Designing a minibinder against a fungal glutaredoxin

The binder covers a patch around the Cys-Pro-Tyr-Cys motif of a glutaredoxin from Hypocreomycetidae, where a loop runs into the start of a helix.

Target sequence: MAFLFRRLFSSAQTSPANMAATKQKVQQLIDDNKVVIFSKSYCPYCRQTKSTLDELNTDYTVLELDQIDDGSAIQDALQEITGQRSVPNSFIAQKHIGGNSDLQNLLKGGKLENLLKEAGALKA

Starting binder, 63 residues: LFYWIREFARTKNLKYYDYVKAYLKRYKSEELKRRVERFIRKYEREDPDIYQIYEQLLEEIYN

In silico complex, binder last:
């Protein structure tokens, strides 16, 4: 099926057809995982988010967007879905948490561990 | 300082980020903040992820 020729702007890496497919992929990752972190391996704030979740004994899924071919397209899709392109970009129980500062605020407010527990994301 | 800023952007090696953070914490001033803000602006288009990392670092240190 040649959906690519339906593009009005034939040069973009994230074409309308690719965007629709990428948004579906992103939504499925969010739906299928209790906790999903969209990350880049070299990002210190991604490392801090992971460290916080590790300290809370959390079972989470990570996509390292700098290590996959469609990482930039996924960031574009996240921008459309959530308004946030930056990493870390975190979801717990399908809820958009946001970046590291948002996660740290939930931790400081005493809400993060309960949210993870209610999501069934804490390891035994 | 600005050598380490460029080297983290170029290599993605976190040791250079750590050097930048340590330096900014130690020599914290509004003038240094403004110089760093001017310097990193080139990454806003060239490498937005690096730009975002440095914007978050400045926010962390100065706020």
């Amino acid at each position: 099926m040649a959906f690519l020729f339906r593009r009005l702007f034939s040069s973009a890496q994230t074409s309308p057809a690719n965007m629709a497919a990428t948004k579906q992929k992103v939504q499925q990752l969010i739906d299928d995982n209790k906790v999903v972190i969209f990350s880049k391996s070299y990002c210190p704030y991604c490392r801090q988010t992971k460290s916080t979740l590790d300290e809370l004994n959390t079972d989470y899924t990570v996509l390292e967007l700098d290590q996959i071919d469609d990482g930039s397209a996924i960031q574009d899709a996240l921008q459309e879905i959530t308004g946030q392109r930056s990493v870390p970009n975190s979801f717990i129980a399908q809820k958009h948490i946001g970046g590291n500062s948002d996660l740290q605020n939930l931790l400081k407010g005493g809400k993060l561990e309960n949210l993870l527990k209610e999501a069934g994301a804490l390891k035994a | 300082l600005f050598y380490w800023i460029r080297e983290f952007a170029r290599t993605k090696n976190l040791k250079y980020y750590d050097y930048v953070k340590a330096y900014l914490k130690r020599y914290k001033s509004e003038e240094l903040k403004r110089r760093v803000e001017r310097f990193i602006r080139k990454y806003e288009r060239e490498d937005p992820d690096i730009y975002q990392i440095y914007e978050q670092l400045l926010e962390e240190i100065y706020n």

The target's loop presents Lys40, Tyr42 and Cys43, and its helix continues with Pro44, Tyr45 and Arg47. The binder meets them mainly with its second and fourth helices. Every structure and outcome described here is a model prediction, and none comes from an experiment. Each mutant is built on, and compared with, the baseline, meaning the best design so far.

1. The first mutation is lysine 12 to isoleucine, in a binder loop where the lysine rests against the target's Tyr42. Predicted affinity decreases sharply. The mutant has no reliable placement on the target, so contacts cannot explain the loss, but a β-branched side chain may suit this loop poorly.

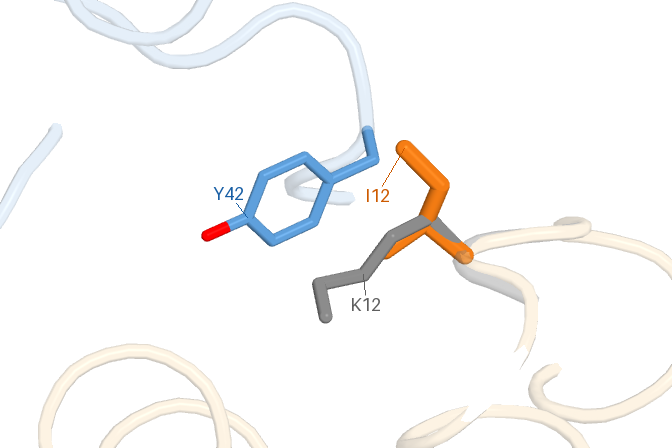
Lysine 12 (gray) to isoleucine (orange) beside target Tyr42 (blue), with the mutant laid onto the earlier design's pose. Throughout, dashed lines are the polar contacts of just the one model drawn; only those that persist from model to model count as bonds in the text.

2. Leucine 14, in the binder's second helix, lies against Pro44 and Arg47 of the target. Changing it to phenylalanine gives a mutant that ranks lower. Its bound position is uncertain, and one possibility is that the rigid ring fits this space less well than leucine does.

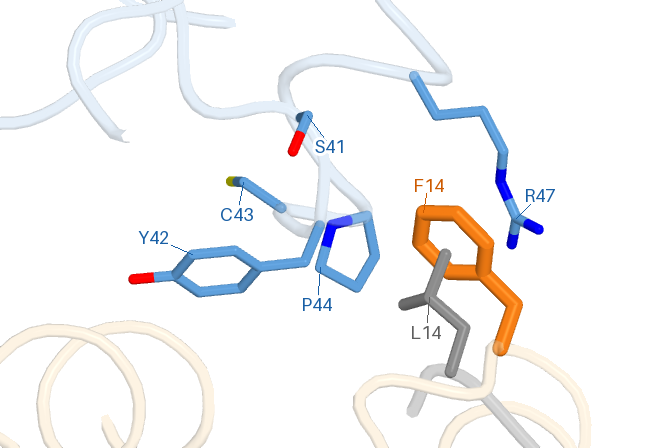
Leucine 14 to phenylalanine, with target Tyr42, Pro44 and Arg47.

3. Isoleucine 53 to phenylalanine alters a fourth-helix residue that contacts the target's Tyr42, Cys43 and Pro44. Predicted affinity increases greatly, and this mutant becomes the baseline. The ring keeps the same partners, while target Tyr42 gains packing from the binder's Leu14 and Ile50 and a hydrogen bond from its Asp49. The larger side chain probably fills the interface better and helps its neighbors settle.

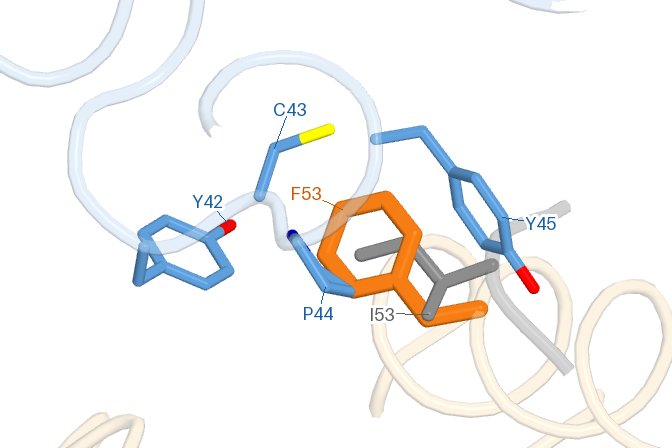
Isoleucine 53 to phenylalanine, with target Tyr42, Cys43, Pro44 and Tyr45.

4. Two mutations come together: leucine 14 to proline and glutamate 44 to tyrosine. The leucine now touches target Tyr42, Pro44 and Arg47, whereas the glutamate, in a binder loop, has no lasting contact with the target. The mutant ranks far lower. No dependable complex emerges. Proline may disturb the second helix, although this pair alone cannot show which change is responsible.

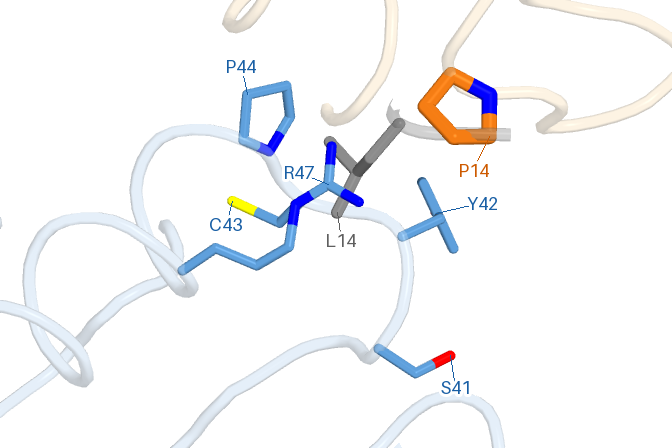
Leucine 14 to proline, with target Tyr42, Pro44 and Arg47.

5. Tyrosine 17 to tryptophan replaces a second-helix residue that leans on target Pro44 and hydrogen-bonds to target Tyr45. The mutant ranks higher and is carried forward. Trp17 gives up the hydrogen bond but packs against both residues, and the binder's Phe53 and Glu60 now pack against Tyr45 too. Broad nonpolar contact seems worth more here than the polar link.

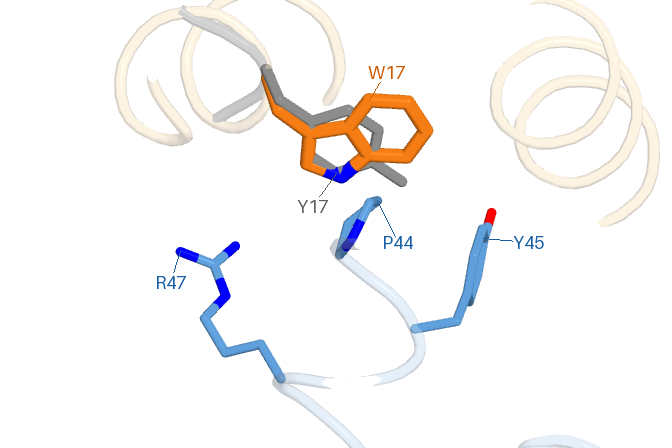
Tyrosine 17 to tryptophan, with target Pro44, Tyr45 and Arg47.

6. In the binder's fourth helix, aspartate 49 forms a salt bridge with target Lys40 and a hydrogen bond with target Tyr42. With glutamine in its place, predicted affinity decreases. Gln49 only grazes those residues, probably because a longer, neutral side chain cannot reproduce the charge pairing and geometry of aspartate.

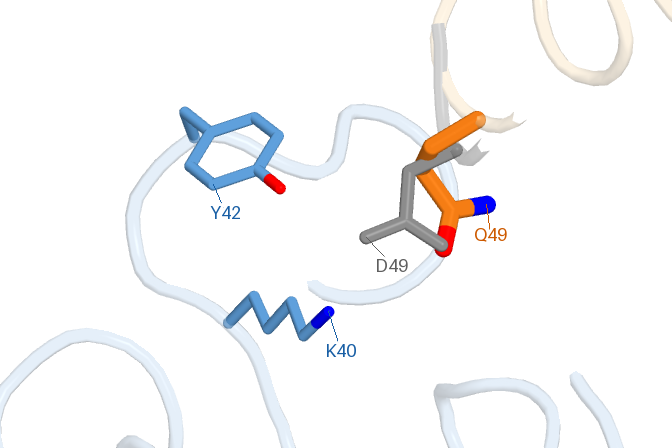
Aspartate 49 to glutamine, with target Lys40 and Tyr42.

7. Tryptophan 17 to glutamine exchanges the ring lying over target Pro44 and Tyr45 for a flexible amide. The result is a large decrease in predicted affinity, and the binder cannot be placed with confidence. Since tyrosine and tryptophan both support a modelled complex, the position likely needs a broad aromatic face.

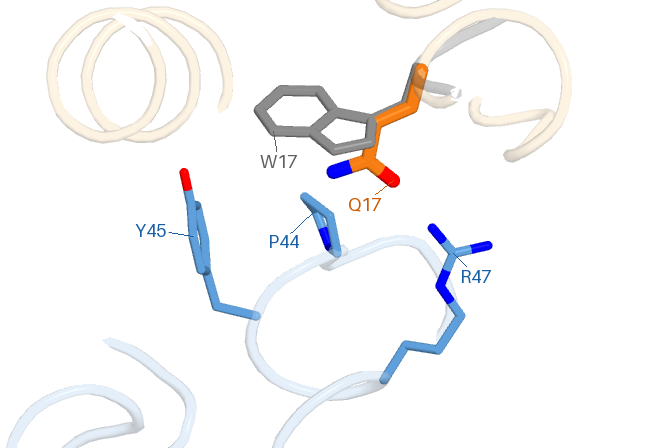
Tryptophan 17 to glutamine near target Pro44, Tyr45 and Arg47, with the mutant laid onto the earlier design's pose.

8. Aspartate 49 to proline changes the binder's partner for target Lys40 and Tyr42. This mutant ranks lower. Pro49 makes no consistent contact with the target. Proline may also strain the helix, but the missing carboxylate is the simplest explanation that covers glutamine as well.

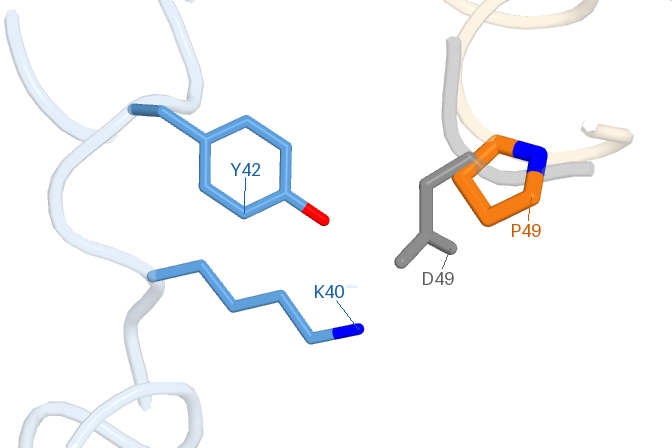
Aspartate 49 to proline, with target Lys40 and Tyr42.

9. Isoleucine 50 to valine shortens a fourth-helix side chain that touches target Tyr42. Predicted affinity is essentially unchanged, and the baseline keeps isoleucine. Val50 has no persistent target contact, and the binder's Leu14 also loses touch with Tyr42, which suggests that these particular contacts contribute little.

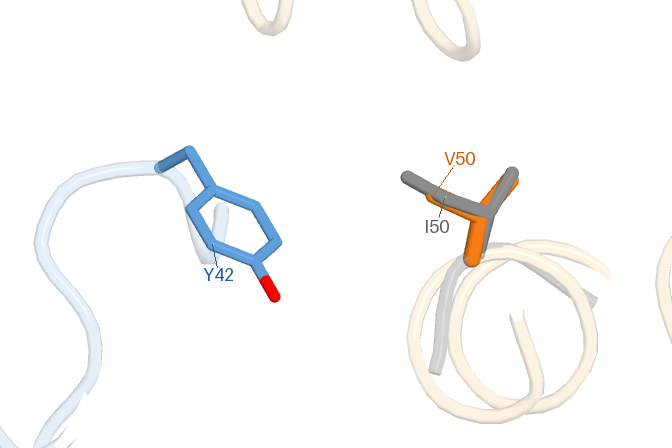
Isoleucine 50 to valine, with target Tyr42.

10. Leucine 14 to proline is now made alone, at the position touching target Tyr42, Pro44 and Arg47. Predicted affinity decreases steeply. Pro14 merely brushes Arg47, and the binder's Asp49 loses its hydrogen bond to Tyr42. New contacts from binder Phe8, Asp49 and Phe53 to target Pro44, Gln75 and Val87, respectively, do not compensate. Proline is thus harmful by itself, probably because it lacks leucine's reach and constrains the backbone.

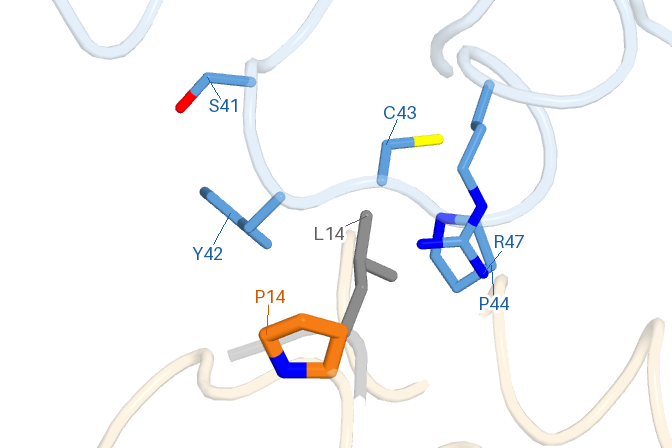
Leucine 14 to proline, with target Tyr42, Pro44 and Arg47.

11. Glutamine 56 to lysine puts a positive charge on a fourth-helix residue that sits against target Tyr45. The mutant ranks about level with the baseline and is not kept. Lys56 makes the same contact, so the aliphatic stem common to both side chains may matter more than the tip.

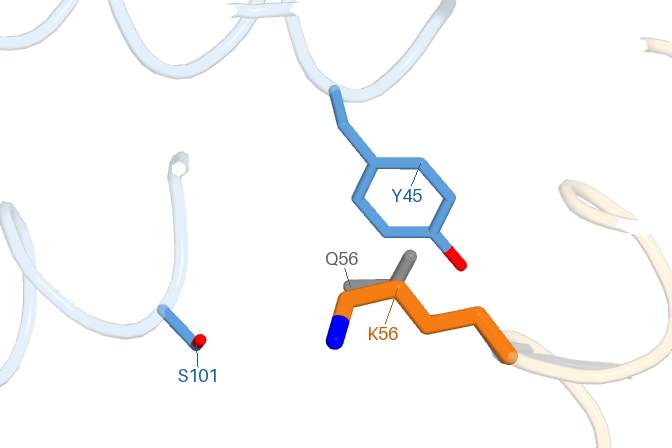
Glutamine 56 to lysine, with target Tyr45 and Ser101.

12. This mutant combines leucine 14 to proline with glutamine 56 to asparagine. The leucine contacts target Tyr42, Pro44 and Arg47, and the glutamine contacts target Tyr45. The pair ranks far lower. Asn56 still meets Tyr45, but Pro14 hardly reaches Arg47. Elsewhere in the binder, Phe8 gains contact with Pro44, Asp49 loses its hydrogen bond to Tyr42, and Glu60 comes off Tyr45. The resemblance to mutant 10 points to proline as the main cause.

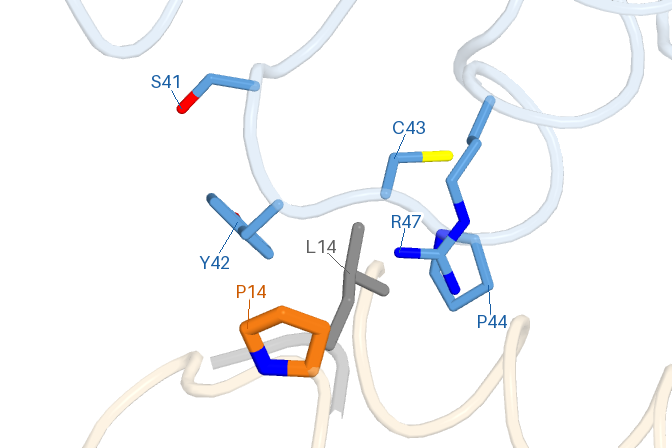
Leucine 14 to proline, shown with target Ser41 through Pro44 and Arg47.

13. Lysine 12 to glycine and glutamate 44 to tyrosine change two loop positions in the binder. The lysine lies against target Tyr42, while the glutamate has no regular partner on the target. Predicted affinity increases, and both mutations enter the baseline. Gly12 lightly touches target Phe3 and Tyr42, and binder Tyr44 makes no stable target contact. Target Tyr42 gains packing from the binder's Asp49 and loses it from Leu14. These contacts do not clearly explain the gain. Glycine may allow a loop shape that isoleucine resists, but neither mutation can be credited separately.

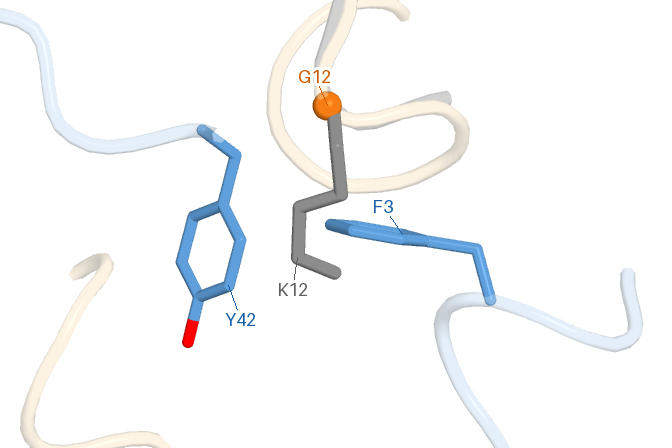
Lysine 12 to glycine near target Phe3 and Tyr42, with the old binder laid onto the new pose.

14. Leucine 14 to tryptophan enlarges the side chain resting on target Pro44 and Arg47. The mutant ranks far lower, and no trustworthy bound arrangement is found. Taken with phenylalanine and proline, this suggests a space closely matched to the size and shape of leucine.

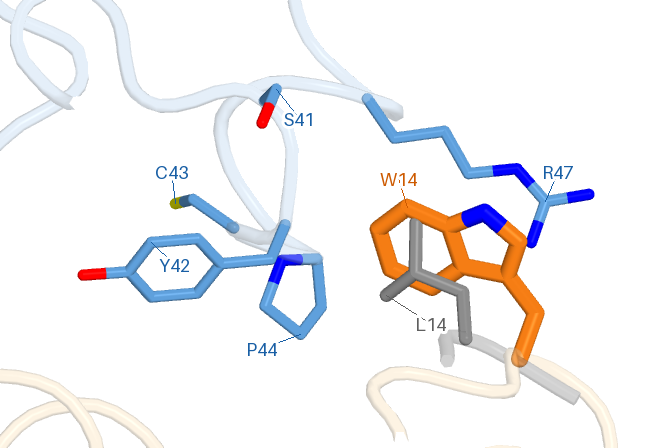
Leucine 14 to tryptophan, with target Tyr42, Pro44 and Arg47.

15. Glutamate 60 to aspartate shortens a fourth-helix residue lying alongside target Tyr45. Predicted affinity holds about steady, so glutamate stays. Asp60 only skims Tyr45, while a backbone hydrogen bond appears between binder Phe53 and that tyrosine. The changes may offset each other, or the contact at position 60 may simply be minor.

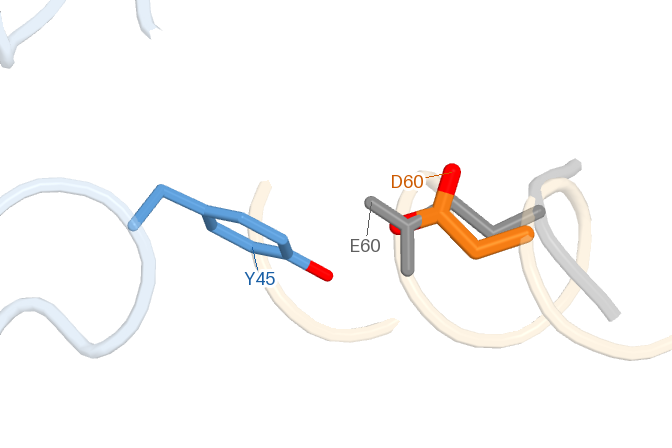
Glutamate 60 to aspartate, with target Tyr45.

16. Aspartate 18 to arginine reverses the charge of a second-helix residue that forms a salt bridge with target Arg47. A large decrease in predicted affinity follows. Arg18 finds no lasting target partner, and the binder shifts: its Phe8 meets target Pro44 and its Glu60 hydrogen-bonds to target Tyr45, but its Phe53 no longer packs against that tyrosine. Replacing attraction with repulsion near Arg47 probably drives the movement.

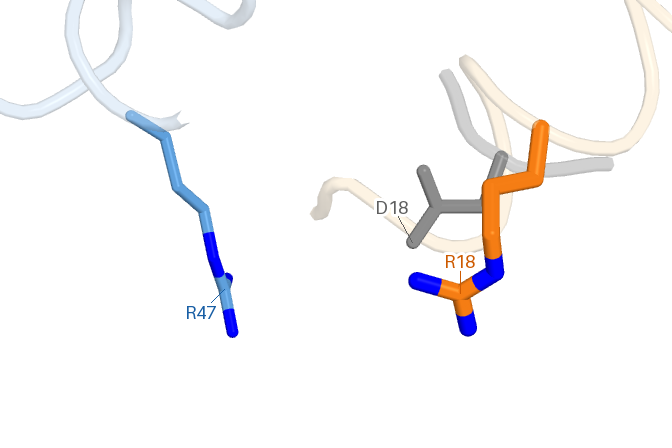
Aspartate 18 to arginine, with target Arg47.

The best design overall is mutant 13, which carries lysine 12 to glycine, tyrosine 17 to tryptophan, glutamate 44 to tyrosine and isoleucine 53 to phenylalanine. It ranks far higher than the starting binder, and its interface is predicted with confidence.

Final sequence: LFYWIREFARTGNLKYWDYVKAYLKRYKSEELKRRVERFIRKYYREDPDIYQFYEQLLEEIYN

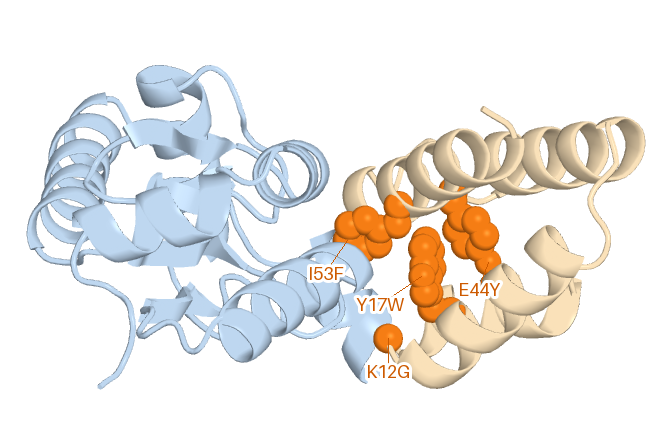
The final complex, with the target pale blue, the binder pale orange and the side chains that differ from the start as orange spheres.

Against this target, the predictions favor a closely fitted nonpolar center. Phenylalanine at binder position 53 spans target Tyr42 through Tyr45, tryptophan at 17 covers Pro44 and Tyr45, and leucine at 14 fits against Pro44 and Arg47. Added bulk helps at 17 and 53, whereas position 14 favors leucine over every replacement tried.

Around that center, the predictions favor acidic binder residues facing the target's positive charges: Asp18 with Arg47, and Asp49 with Lys40. In the final model, the binder's Asp47 also pairs with target Arg7 and touches target Leu8, and its Leu57 shares a backbone hydrogen bond with target Tyr45, though no mutant tests either position. Binder positions 50, 56 and 60 tolerate valine, lysine and aspartate, respectively, and Gly12 and Tyr44 are favored as a pair. The changes to avoid, by these predictions, are isoleucine at 12, an aromatic ring or proline at 14, glutamine in place of the ring at 17, a positive charge at 18, and loss of the carboxylate at 49.